# Reading a minibinder interface through its replacements

The target is RNA 2',3'-cyclic phosphodiesterase from *Aminobacterium*.

Target sequence: MSLFIRTFVCVELPEQHRRTLAVTLKSLKKNFSEIKWVSPQTLHLTLKFCGEQSEDTIGCFSSYIKEELQLRRLDPFLITLGSAGAFPSLKRPRTLWIGVTEGGDPLLSLVELVEKAGLRAGVEKEKRIFHPHLTLARIRPGTFVSPQLEEELGRQNFNSLSWKVSSIVLMKSELRPEGAQHTPLETYSL

Starting binder: MDGDGEFVEYPNLEAARRAYEAYRADYRQLHADIRRRMREVRRLIRQGGDREALEAEYRDLEQRAGNALYVLKVLRFDFRIAVRYFAAQ

Structure prediction before any mutation:
């Protein structure tokens, strides 16, 4: 009998940077409470969303990630965060994000590597295009958003948040009353 | 799963190009509007306005202008990724 586990692969933020962003998110939430801000504990850069997968599939996927990393020999690299933006437009935003100004190309290489490993393991191919953005918040259709949001996003700059990426993580996601709980299943050194 | 914001679906390259161009136009207009206000603030300072308040506004506008230019660079990179994606299909 197989258990199905919701899983994804990501790059984690250093704890210090997570705490810095948590302060910013708290301030933004105070002024824009109608928006659904991401919990600081769940901040990460997703490389692949895998959905619910059997333990057997996860085991194969994990093994193939290791193999692909050994074949590609990707070096640790620097990520630098940048300014905040809104998607699909400033006037009708649905997603608020922080850009990645340094490290975008190596992040794309990791996404392609993890996607290849997923295909080998039978995980559904990602049909969407990767944008190296850190999601801050989502806005439900029909939510009135203050015109001041644009100005406040323009004041947010995260250029001081830079770090060396030396690992990627296969995460388990569980829904809890207080929000999603993430647990590392496997960590892969670059 | 909150990580899905990193992935965007387009039916083809032309749709991705139109989205990029619209997004770029948005931020270019924002930047131009900020620069116009910066020039007006500088003029008001020369005309003897409230210097302390106007200089504070100018510094705020400078930061917002820089951030808009930064987003334009991010959008350009995003479009290059889309071009690469569709070239591989």
């Amino acid at each position: 009998m197989s258990l199905f586990i919701r899983t994804f692969v990501c790059v984690e933020l250093p704890e210090q940077h997570r705490r810095t962003l948590a302060v910013t998110l708290k301030s933004l939430k105070k002024n824009f409470s109608e928006i659904k801000w991401v919990s600081p504990q769940t901040l990460h850069l997703t490389l692949k969303f895998c959905g619910e997968q059997s333990e057997d599939t996860i085991g194969c996927f994990s093994s193939y990630i290791k193999e692909e990393l050994q074949l590609r020999r990707l070096d640790p690299f620097l990520i630098t965060l940048g300014s905040a933006g809104a998607f699909p437009s400033l006037k009708r935003p649905r997603t608020l994000w922080i850009g990645v100004t340094e490290g975008g190309d190596p992040l794309l290489s990791l996404v392609e590597l993890v996607e290849k490993a997923g295909l080998r393991a039978g995980v559904e191919k990602e049909k969407r295009i990767f944008h190296p953005h850190l999601t801050l918040a989502r806005i439900r259709p029909g939510t009135f958003v203050s015109p001041q949001l644009e100005e406040e996003l323009g004041r947010q700059n995260f250029n001081s948040l830079s770090w060396k990426v030396s690992s990627i993580v296969l995460m388990k996601s569980e829904l809890r009353p207080e929000g999603a709980q993430h647990t590392p299943l496997e960590t892969y050194s670059l | 799963m909150d990580g899905d914001g990193e992935f965007v679906e387009y039916p083809n390259l032309e749709a991705a190009r139109r989205a990029y161009e619209a997004y770029r136009a948005d931020y270019r207009q924002l930047h131009a509007d900020i620069r116009r206000r910066m020039r007006e603030v500088r003029r008001l300072i020369r005309q003897g306005g409230d210097r302390e308040a106007l200089e504070a506004e100018y510094r705020d506008l400078e930061q917002r202008a820089g951030n808009a230019l930064y987003v334009l660079k991010v959008l350009r990179f995003d479009f290059r990724i889309a071009v690469r994606y569709f070239a591989a299909q």

All structures and outcomes here are computed predictions, untested by experiment.

## Candidate 1

Is binding worse or better with E6D and Y27L in the starting binder?

Prediction: Worse, so the starting binder remains the reference, the best design so far. Its loop residue E6 hydrogen-bonds to target T46, H131 and T135, while Y27 in helix 1 bonds to the backbone of target A86. The candidate cannot be placed reliably, leaving the cause unclear.

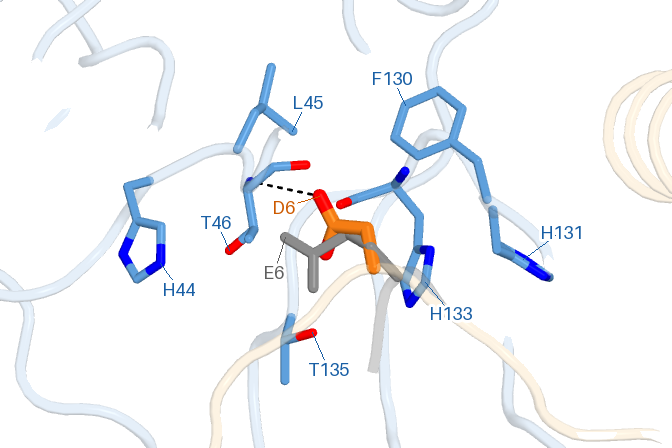
E6D near target T46, H131, H133 and T135, with the old side chain gray, the new one orange and target residues blue. In every panel, a dashed line is a polar contact in that particular model; the text follows the consensus of the predictions, so the two can differ.

## Candidate 2

Is the variant with L30K and Q63D worth pursuing?

Prediction: No, it is expected to bind worse. In the reference, L30 in helix 1 rests against target L90 and E150, and Q63 in helix 2 bonds to target R155's backbone. Both replacements introduce charge, but no dependable pose shows its effect.

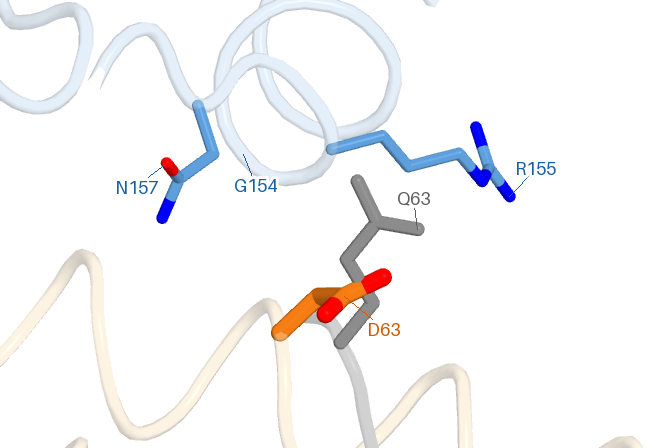
Q63D beside target G154, R155 and N157.

## Candidate 3

Should F7M with Y27F be considered a gain-of-binding variant?

Prediction: No, it loses predicted binding. F7M removes a loop ring that meets target L47, R128 and F130, and Y27F removes a hydrogen-bonding hydroxyl. Either could matter, though the candidate's placement is uncertain.

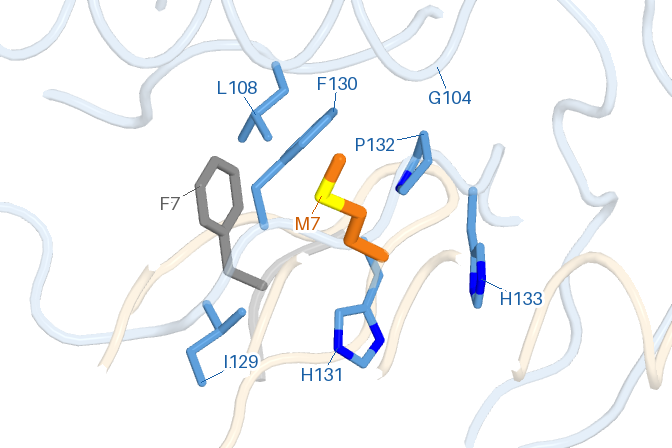
F7M laid onto the earlier design's pose, near target L108, F130 and P132.

## Candidate 4

Is binding worse or better with E6N?

Prediction: Far better, and this becomes the reference. N6 keeps the bonds to the backbones of target T46 and H131, while giving up the one to target T135. Binder Y23 gains a bond to target F87, and binder V71 meets target W97. A neutral amide may suit this stretch of backbone better than an acid, which is costly to shield from water.

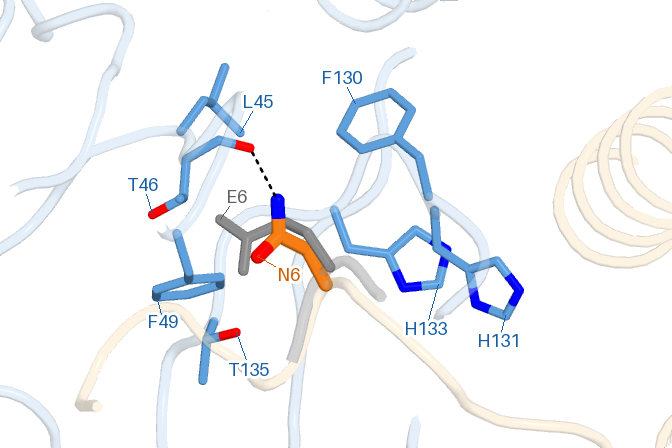
E6N among target T46, H131, H133 and T135.

## Candidate 5

Are D4E and L30I worth pursuing together?

Prediction: No, modelled binding is worse. Loop residue D4 lies against target F49 and forms a salt bridge with target R138, whereas the longer E4 only grazes target R128 and R138. I30 likewise loosens its fit with target L90 and E150. Shape seems to matter even when chemistry is conserved.

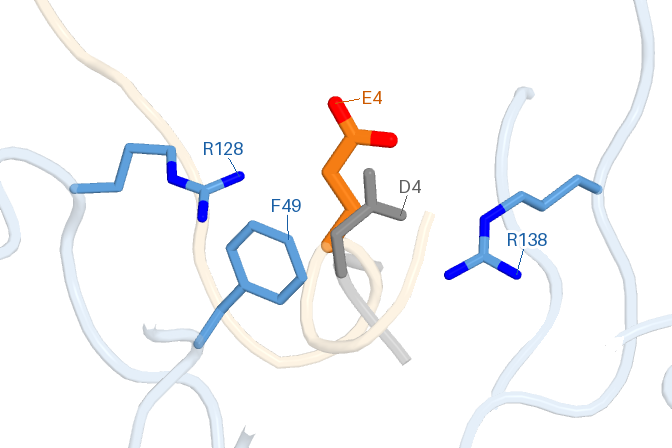
D4E near target F49, R128 and R138.

## Candidate 6

Do Y23A and D78N make a gain-of-binding variant?

Prediction: Yes, it gains predicted binding, and both replacements join the reference. A23 in helix 1 gives up tyrosine's hydrogen bonds to target A86, F87 and W97. N78 in helix 2 stays against target H131 but drops its bond to target H133, which now bonds to binder G5's backbone. These changes are mostly losses and do not readily explain the gain.

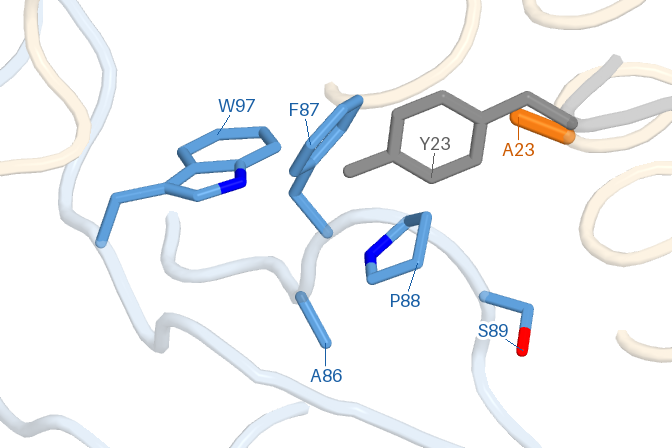
Y23A beside target A86, F87, P88 and W97.

## Candidate 7

Is binding worse or better with N6K and V71I?

Prediction: Worse. K6 retains the contacts with target H131 and H133, and I71 in helix 2 adds target S83 and A84, while binder D4 loses target F49. Position 6 may prefer a neutral side chain, but the pairing prevents assigning blame.

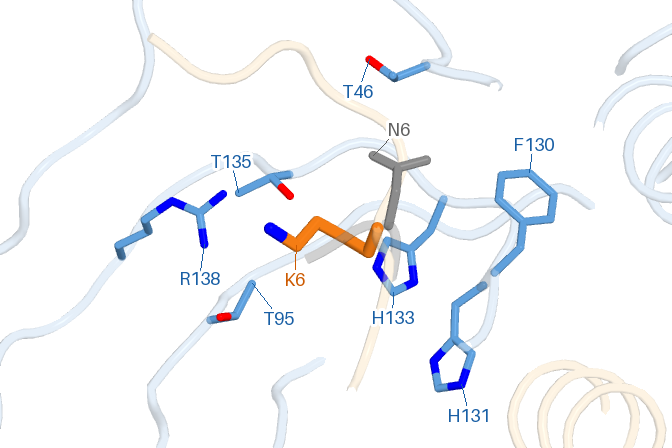
N6K near target T46, H131, H133 and R138.

## Candidate 8

Is the variant with V8E and D60E worth pursuing?

Prediction: Not for binding, which is computed to be about the same, so the reference stays. Loop residue E8 keeps valine's backbone bond to target I129 and its packing with target F87 and H131. E60 in helix 2 preserves the salt bridge to target R155.

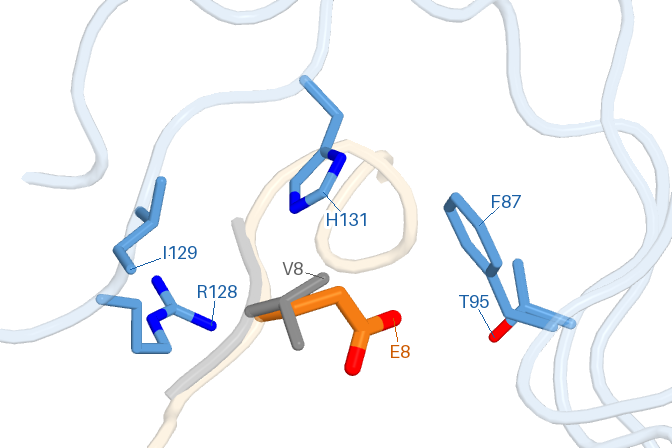
V8E beside target F87, I129 and H131.

## Candidate 9

Should Q63Y with F77E count as a gain in binding?

Prediction: No, the predicted loss is large. The binder shifts pose, and Y63 trades glutamine's bond to target R155 for a patch around target S83 and V100. In helix 2, E77 leaves the surface that F77 covers, target G104, D105 and P132. An acid plausibly fits poorly beside that aspartate, though either replacement could drive the shift.

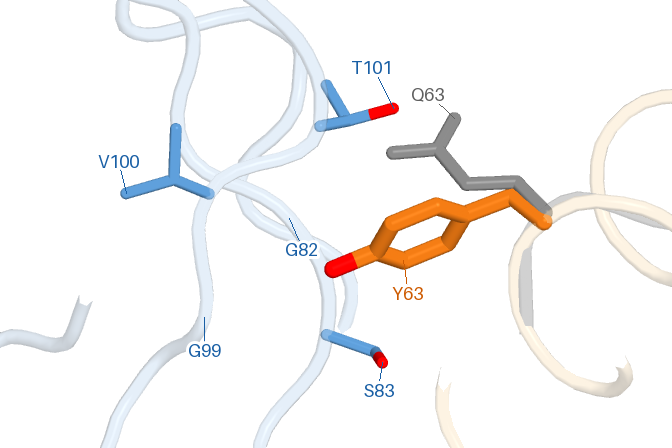
Q63Y near target S83, V100 and T101, with the old binder laid onto the new pose.

## Candidate 10

Is binding worse or better with E9W and A82I?

Prediction: Far worse. In the reference, loop residue E9 meets target R128, and A82 in helix 2 meets target I129. Larger side chains might crowd this target loop, but there is no trustworthy pose to confirm it.

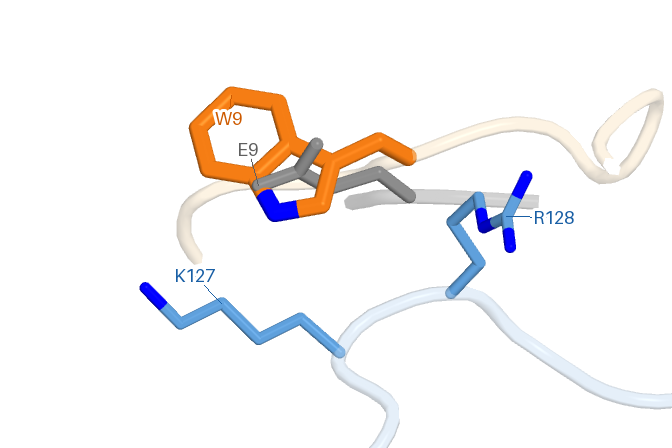
E9W beside target K127 and R128.

## Candidate 11

Is Y10F worth pursuing?

Prediction: Not for binding, which is essentially unchanged in the model, so Y10 stays. Either ring at this loop position lies against target I129, suggesting that the hydroxyl contributes little.

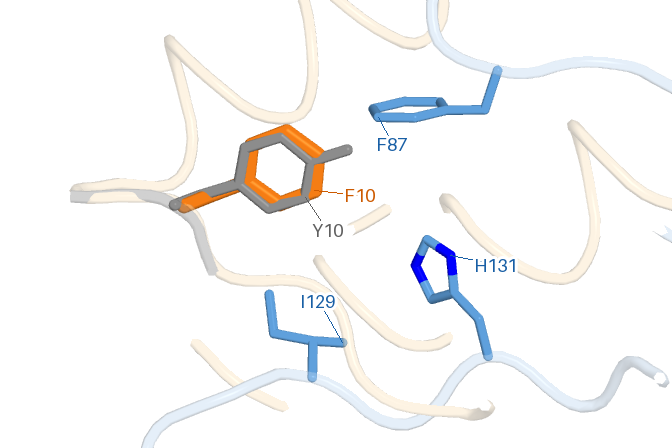
Y10F near target F87, I129 and H131.

## Candidate 12

Should N67R be considered a gain-of-binding variant?

Prediction: No, it is expected to lose binding. N67 in helix 2 hydrogen-bonds to target S83, G154, Q156 and N157. Arginine loses the last of these bonds and reaches target R155's backbone, which binder Q63 releases. The compact amide may fit this polar network better.

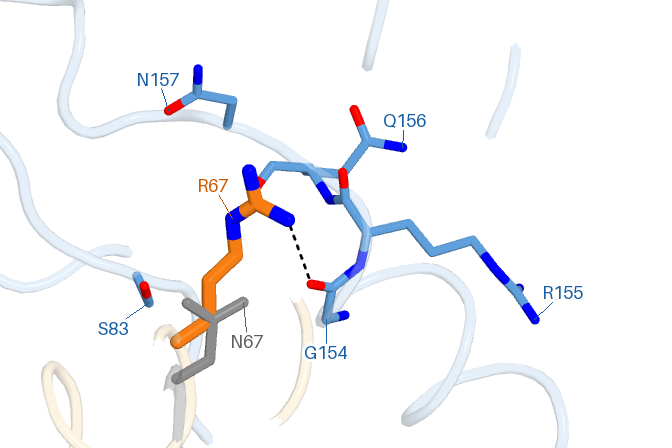
N67R among target S83, G154, R155, Q156 and N157.

## Candidate 13

Is binding worse or better with M1Q and F77W?

Prediction: Neither, and the reference stands. Q1 exchanges methionine's packing with target R6 and F49 for a backbone bond to target R138. W77 covers target G104, D105 and P132 as phenylalanine does, so that patch appears to accept either aromatic.

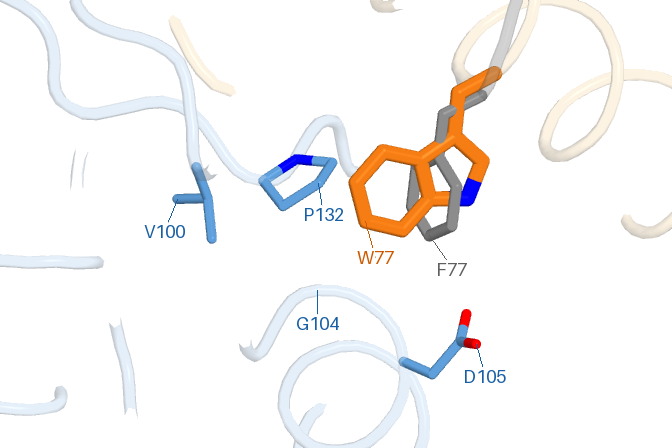
F77W beside target G104, D105 and P132.

## Candidate 14

Are E9D and Y70A worth pursuing together?

Prediction: Yes, modelled binding is better, and both enter the reference. D9 still meets target R128, while A70 in helix 2 gives up tyrosine's contact with target T101 and only brushes target S83. Binder N6 and N78 gain bonds to target H131, and binder F7 reaches target V111. Smaller side chains may let the interface settle, though neither replacement is tested alone.

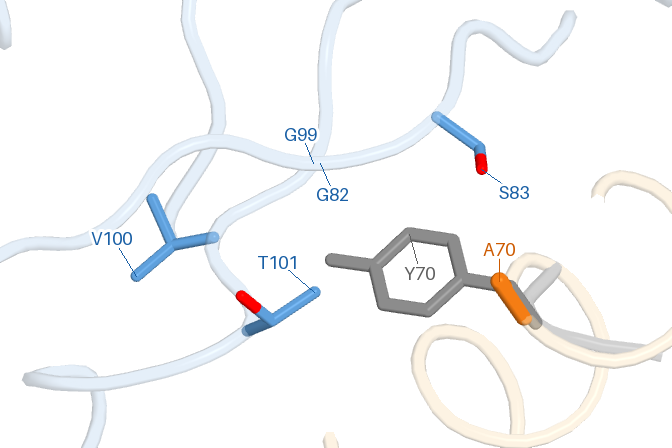
Y70A near target S83, V100 and T101.

## Candidate 15

Do F7L and V71Y make a gain-of-binding variant?

Prediction: No, predicted binding falls sharply. L7 keeps target E126, R128 and F130 but loses target T46, L47, F49 and V111. Y71 spreads from target W97 onto S83, A84 and G85. An underfilled pocket at position 7, excess bulk at 71, or both could be responsible.

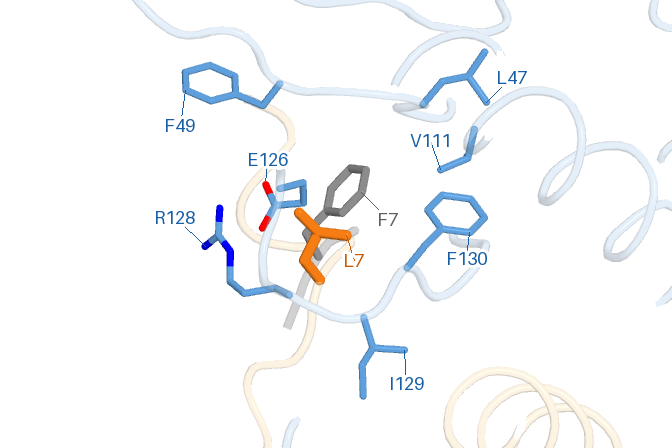
F7L among target L47, F49, V111 and F130.

## Candidate 16

Is binding worse or better with A70L and V71L?

Prediction: About the same, so neither is kept. Like alanine, L70 only skims the target. L71 retains target W97 and adds target A84 and G85, but binder N6 loses a bond to target H131. Gains and losses may cancel.

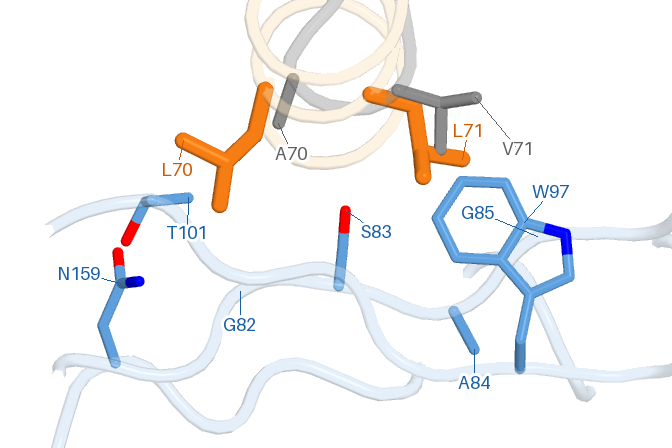
V71L and A70L near target S83, A84, G85, W97 and T101.

## Candidate 17

Is the variant with R64N and N67E worth pursuing?

Prediction: No, it is expected to bind far worse. N64 in helix 2 removes a positive charge near target R155, but also most of arginine's packing with target E151, G154 and R155. E67 keeps target S83 and loses target G154, while binder D60 loses its salt bridge. These losses may outweigh any relief from repulsion.

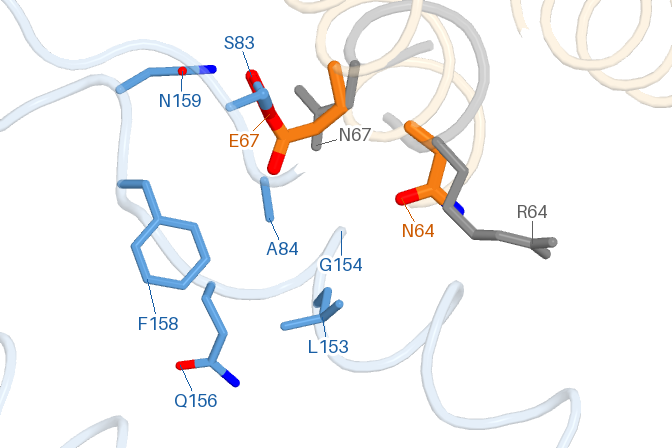
N67E and R64N near target S83, G154 and Q156.

## The best design

Candidate 14 ranks best overall, with predicted binding far better than the start. It carries E6N, E9D, Y23A, Y70A and D78N.

Final binder: MDGDGNFVDYPNLEAARRAYEAARADYRQLHADIRRRMREVRRLIRQGGDREALEAEYRDLEQRAGNALAVLKVLRFNFRIAVRYFAAQ

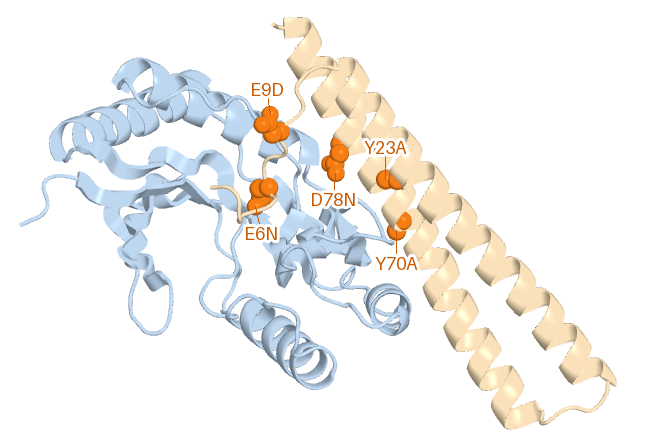
The final complex, with the target pale blue, the binder pale orange and side chains that differ from the start as orange spheres.

## What this target wants

In the binder's opening loop, the predictions most clearly favor neutral asparagine at position 6, bonded to the target backbone around H131. Paired replacements give less direct support for phenylalanine at 7, among target L47, F49 and F130, and for a short acid at 4 beside target R138.

In the helices, the favored design keeps Y27 and L30 against target L90, D60, Q63 and R64 around target R155, and a compact amide at 67 beside target S83. A modest aliphatic side chain at 71 appears to suit target W97, as an aromatic at 77 suits target P132. Alanine at 23 and 70 is favored in combination with N78 and D9, respectively.

The predictions argue against arginine at 67 and, more tentatively, against charge at 6 or 77, an acid at 67, losing the ring at 7, and adding bulk at 9 and 82 together.